Student: How does the starting minibinder sit on its target, a DUF2190 domain-containing protein from Betaproteobacteria?

Target: MIIDKRNEFASATALNTGGAGTYNVGNVIDLSVPHDLGGDGALYLVIQADTTITAGASGTVAFQLVSDAGSALETDGSQTVHFSTGTRTVGDGIPAGTVLAAVQLPMEGSKPYERFIGIQQVTGTAAVTAGKINAFLTPDVARWKAYDSPSQV

Starting binder: SIRRENRRLFRRMEERFEELRRRGMSPEEVYQMLRNYMIEFLRINRVYYGSPAGERLLYMLSRMFRRYVEEGMSLEEIFRIILLMFKEMAKFQ

Tutor: Mainly through two helices. Helix 3 lies across target strand residues, including Q48 and F136, and makes salt bridges to E8 and D50. Helix 4 follows the target's P95 to V99 loop into the next strand. All structures and outcomes here are computer predictions of binding, not measurements.

Student: What does F92->R do to the binder?

Tutor: It scores far below the parent. F92 on helix 4 rests against the target's V99, A101 and A102, while the mutant has no reliable placement. A charged side chain probably suits this nonpolar patch poorly.

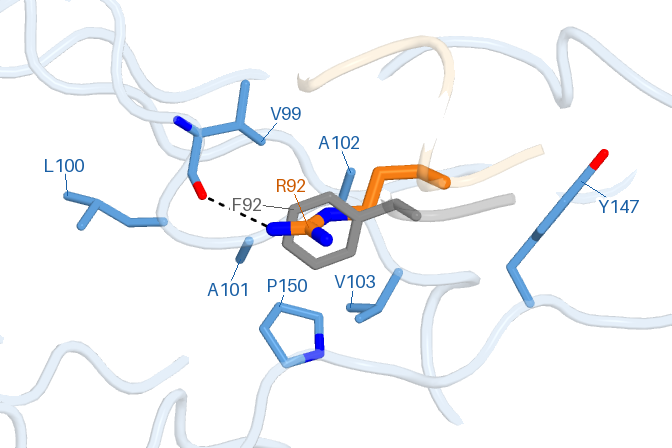
F92->R near target V99, A101 and A102, with the old side chain gray, the new one orange and target residues blue. Each close-up shows one of several predicted models, with close polar atoms joined by dashes; the discussion ignores those that don't recur across predictions.

Student: And I81->T?

Tutor: This mutant also falls far below the parent. I81 on helix 4 touches the target's A96, and with the smaller, more polar threonine the binding mode becomes uncertain. Isoleucine's hydrophobic fit may matter here.

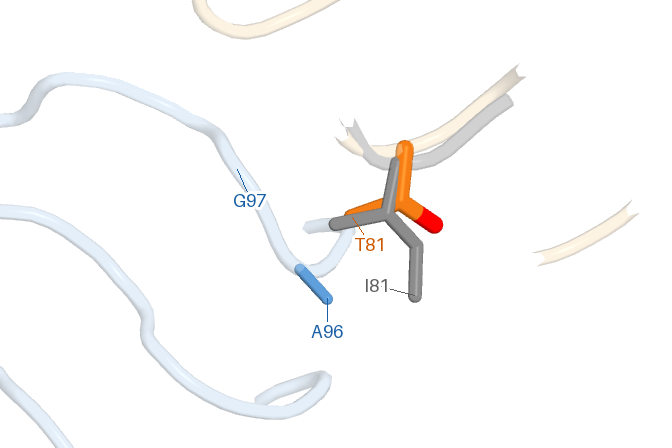
I81->T beside target A96 and G97.

Student: What about R63->Y?

Tutor: It scores far below the parent. From helix 3, R63 forms a salt bridge with target E8 and a hydrogen bond to S11. The mutant cannot be placed with confidence, perhaps because a rigid ring fits badly in this polar spot.

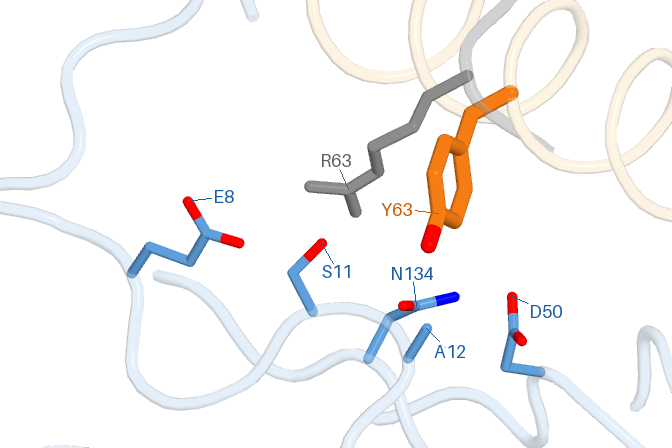
R63->Y near target E8 and S11.

Student: How does the binder's Y48->Q fare?

Tutor: About level with the parent. Neither side chain at this loop position keeps a steady hold on the target. Contacts with target Q48, P95 and G97 drop away elsewhere, at no evident cost.

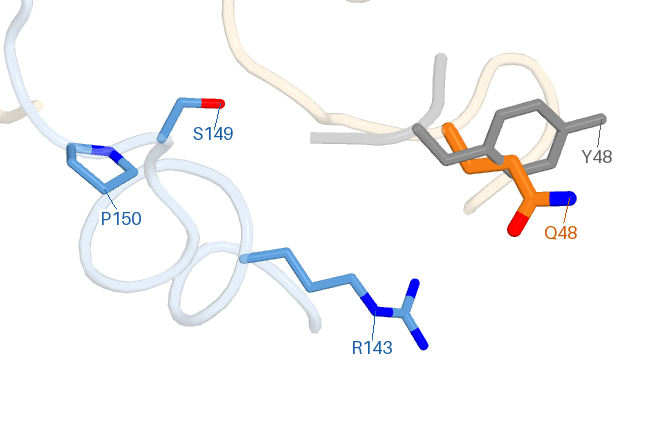
Y48->Q near target R143, S149 and P150.

Student: What happens with F92->I?

Tutor: The score is below the parent's, and the placement is unreliable. Isoleucine is hydrophobic, but it probably cannot cover the target's V99, A101 and A102 as a broad ring does.

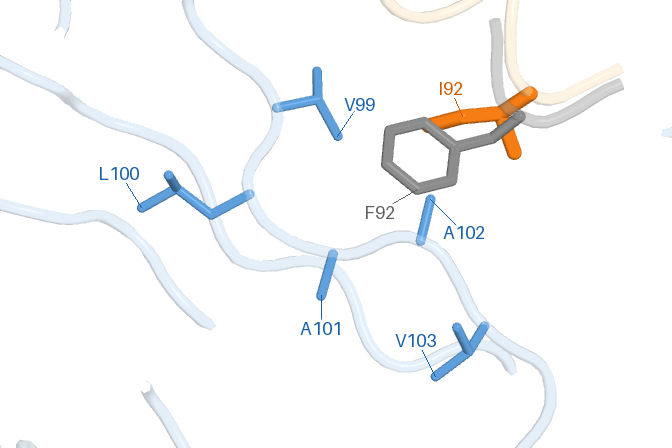
F92->I beside target V99 through V103.

Student: And Y68->M?

Tutor: Far below the parent. Y68 on helix 3 hydrogen-bonds to the backbone of target D50, and the mutant finds no dependable position. Methionine has neither the hydroxyl nor the ring, and either loss could be responsible.

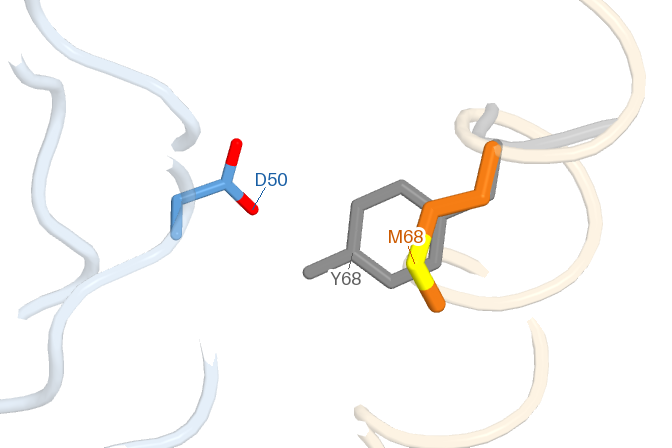
Y68->M near target D50, with the mutant laid onto the parent's pose.

Student: What does A53->Y do?

Tutor: It scores far above the parent and takes its place. Alanine on helix 3 only grazes the target's T138, P139 and V141, whereas tyrosine reaches Y44, V46 and F136. The ring seems to fill unused space over a hydrophobic strand surface. Binder M89 also picks up target V99, and F92 adds L100 and V103, while binder V47, Y59 and M60 lose contacts.

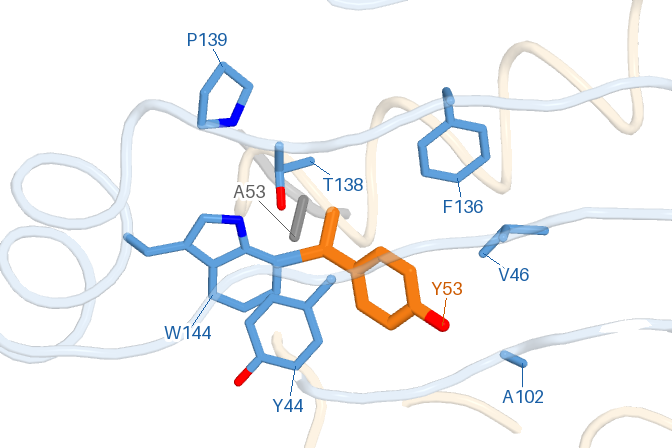
A53->Y among target Y44, V46, F136 and T138.

Student: On that parent, what about F92->W?

Tutor: The two score about the same, so F92 stays. Tryptophan covers the same target stretch, V99 through V103, and adds a hydrogen bond to the V99 backbone without apparent benefit. Either aromatic ring seems to serve.

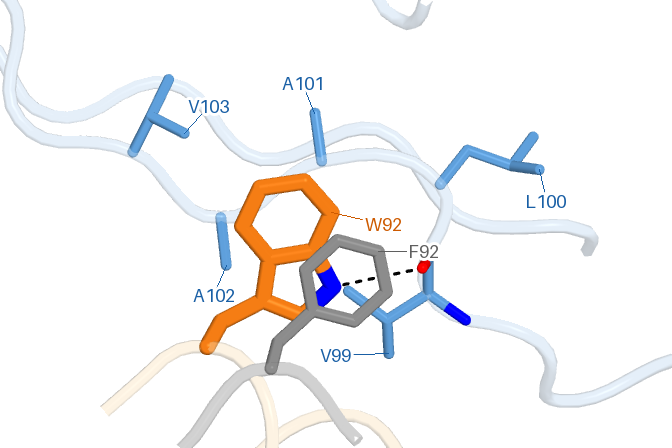
F92->W against target V99 through V103.

Student: And I81->Y?

Tutor: This lands far below the parent, with no trustworthy arrangement to replace isoleucine's contact with target A96. Since threonine also fares poorly, the site probably favors a medium-sized nonpolar side chain.

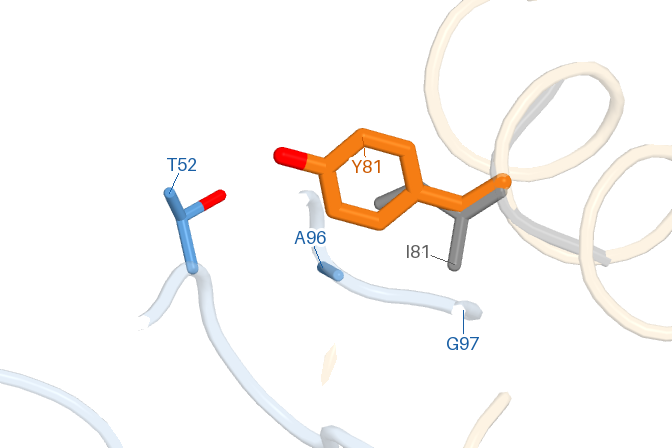
I81->Y near target A96 and G97, with the mutant overlaid on the parent's pose.

Student: How about Y53->V?

Tutor: The mutant scores far below the parent. Valine touches the target's Y44 and T138 but misses V46 and F136. Being hydrophobic is apparently not enough without the reach.

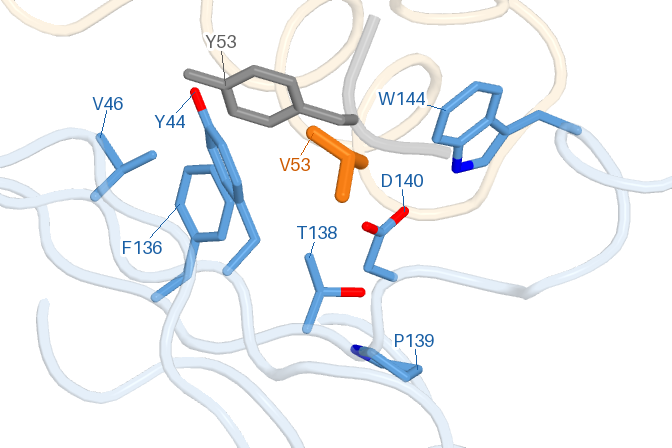
Y53->V near target Y44, V46, F136 and T138.

Student: And Y53->S?

Tutor: Also far below. Serine trades the ring's packing for a hydrogen bond to target T138. The binder shifts, with M89 losing target V99 and F92 losing L100 and A101, which suggests that the tyrosine helps seat helix 4 as well.

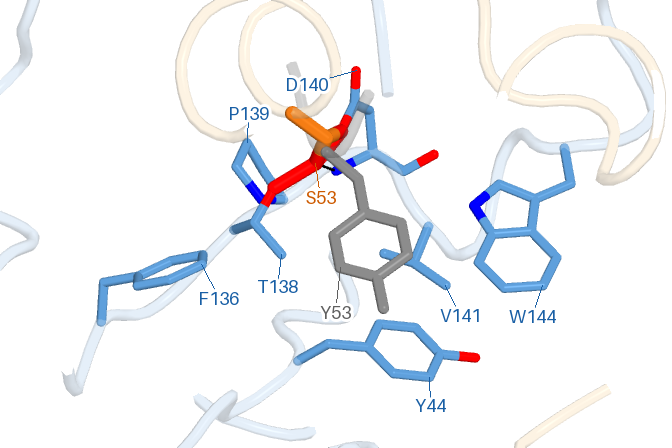
Y53->S near target Y44, F136 and T138.

Student: What comes of M89->L?

Tutor: It scores above the parent and is carried forward. Both side chains lean on target V99 from helix 4, so the local contact does not explain the gain. Elsewhere, binder E88 gains a hydrogen bond to the V99 backbone and M60 regains target Q48, while F92 loses L100. The less flexible leucine may settle the helix better.

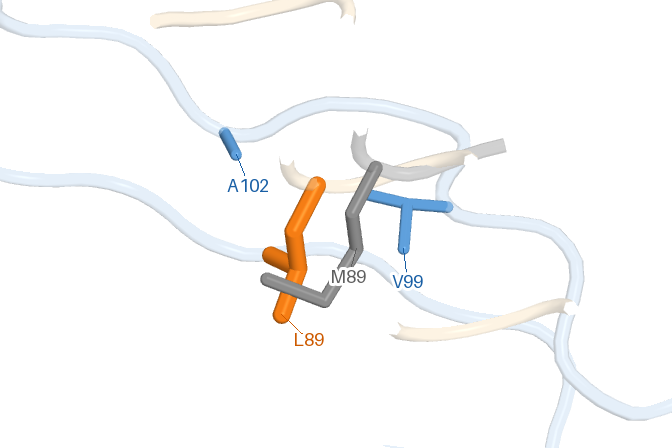
M89->L beside target V99 and A102.

Student: What about M60->W?

Tutor: Its score falls far below the new parent's. M60 on helix 3 sits against the target's Q48 and N134. Tryptophan keeps N134, adds S11 and F136, and hydrogen-bonds to Q48, but binder Y53 loses target V46 and binder E55 loses M1. The bulky ring may disturb its neighbors' fit.

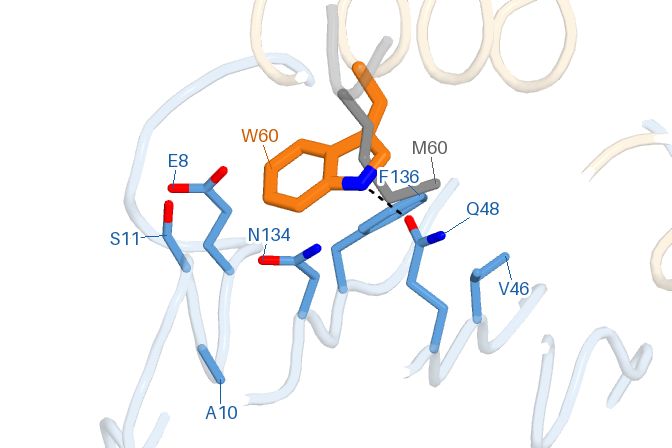
M60->W among target S11, Q48, N134 and F136.

Student: And E88->Y?

Tutor: Far below the parent as well. Binder E88 lies along target T98 and V99 and hydrogen-bonds to the V99 backbone, while the mutant's placement is doubtful. Tyrosine probably cannot reproduce that close polar fit.

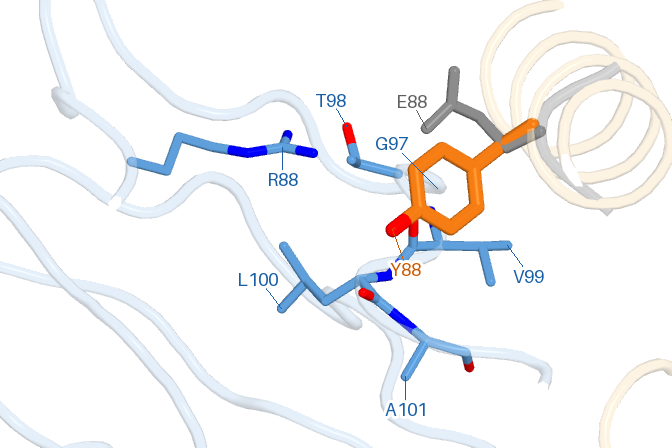
E88->Y near target T98 and V99, with the mutant superimposed on the parent's pose.

Student: How does R56->N compare?

Tutor: It roughly ties with the parent, which is retained. Asparagine on helix 3 keeps arginine's packing against target I3 and F136 and adds T138, but gives up a salt bridge to E8. That charge pair appears dispensable.

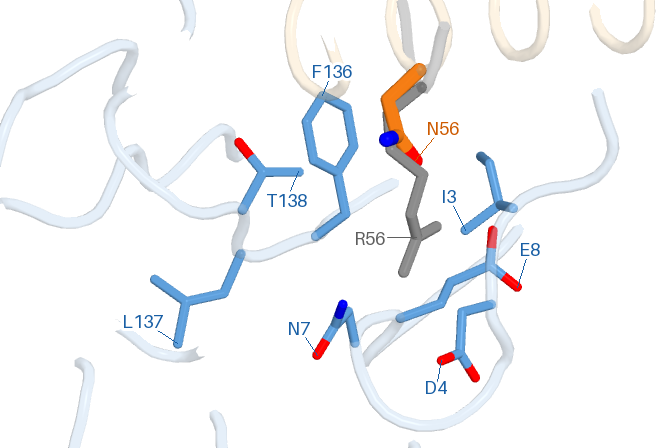
R56->N near target I3, E8, F136 and T138.

Student: And R63->N?

Tutor: Again the score is essentially unchanged. The links to target E8 and S11 disappear, and asparagine makes no lasting contact. So tyrosine's poor showing here more likely reflects its bulk than the missing salt bridge, though it arises in a different parent.

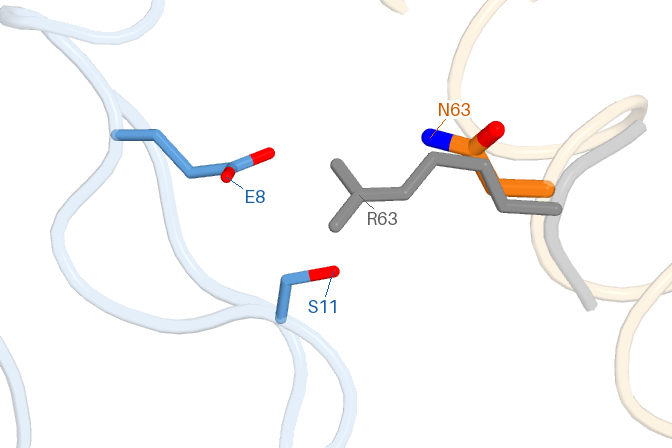
R63->N near target E8 and S11.

Student: What does Q93->L do?

Tutor: It scores on a par with the parent. Neither residue at the binder's C-terminal tip engages the target consistently, so the added hydrophobicity seems to go unused.

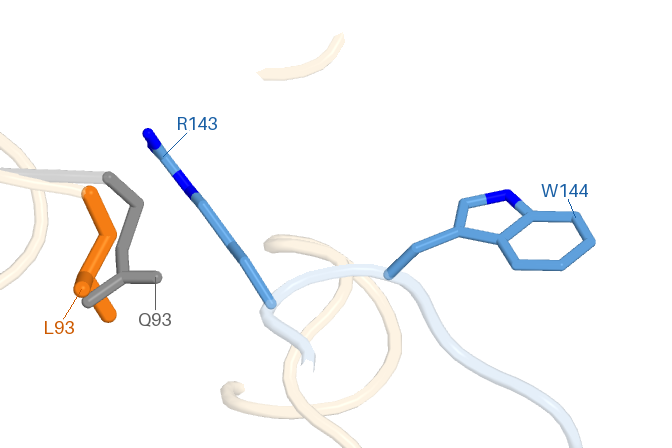
Q93->L near target R143 and W144.

Student: And L84->K?

Tutor: That one scores below the parent. Leucine on helix 4 packs against the target's P95 and G97. Lysine keeps both and adds T98, and binder R56 gains target N7, but the new charge finds no partner. This loop surface probably prefers a nonpolar neighbor.

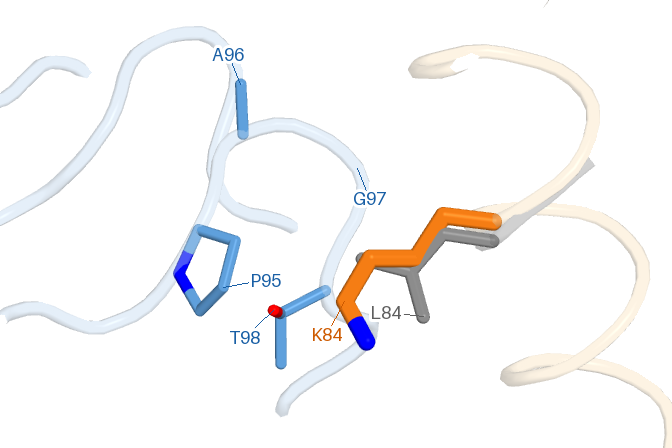
L84->K beside target P95, G97 and T98.

Student: Which design is best overall?

Tutor: The one carrying A53->Y/M89->L. It scores far above the start, and its interface is predicted with confidence.

Final binder: SIRRENRRLFRRMEERFEELRRRGMSPEEVYQMLRNYMIEFLRINRVYYGSPYGERLLYMLSRMFRRYVEEGMSLEEIFRIILLMFKELAKFQ

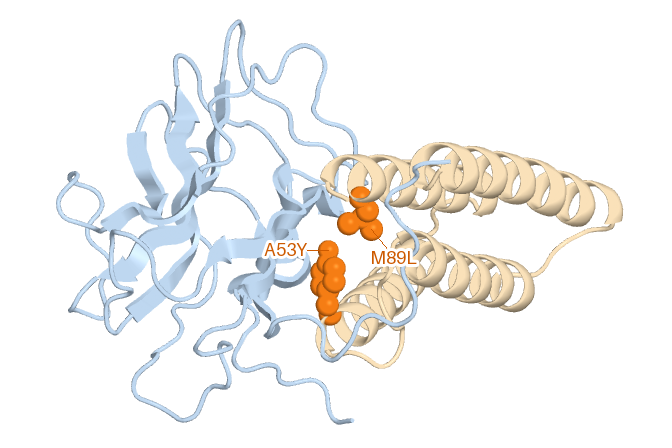
The whole final complex, with the target pale blue, the binder pale orange and side chains that differ from the start as orange spheres.

Student: So what does this target want from a binder?

Tutor: The predictions favor an aromatic anchor on each of the two helices: tyrosine at binder position 53, over the target's Y44, V46 and F136, and phenylalanine or tryptophan at 92, over V99 to V103. Along the target's P95 to V99 loop, they favor medium-sized hydrophobic residues, namely binder I81, L84 and L89. Binder Y68 and E88, which hydrogen-bond to the target backbone at D50 and V99, look worth keeping, as does the flexible M60.

The salt bridges to target E8 appear individually optional, and binder positions 48 and 93 tolerate the changes tried. The predictions argue against small side chains at binder position 53, isoleucine at 92, threonine at 81, positive charge at 84 or 92, and bulky rings at 60, 63, 81 or 88.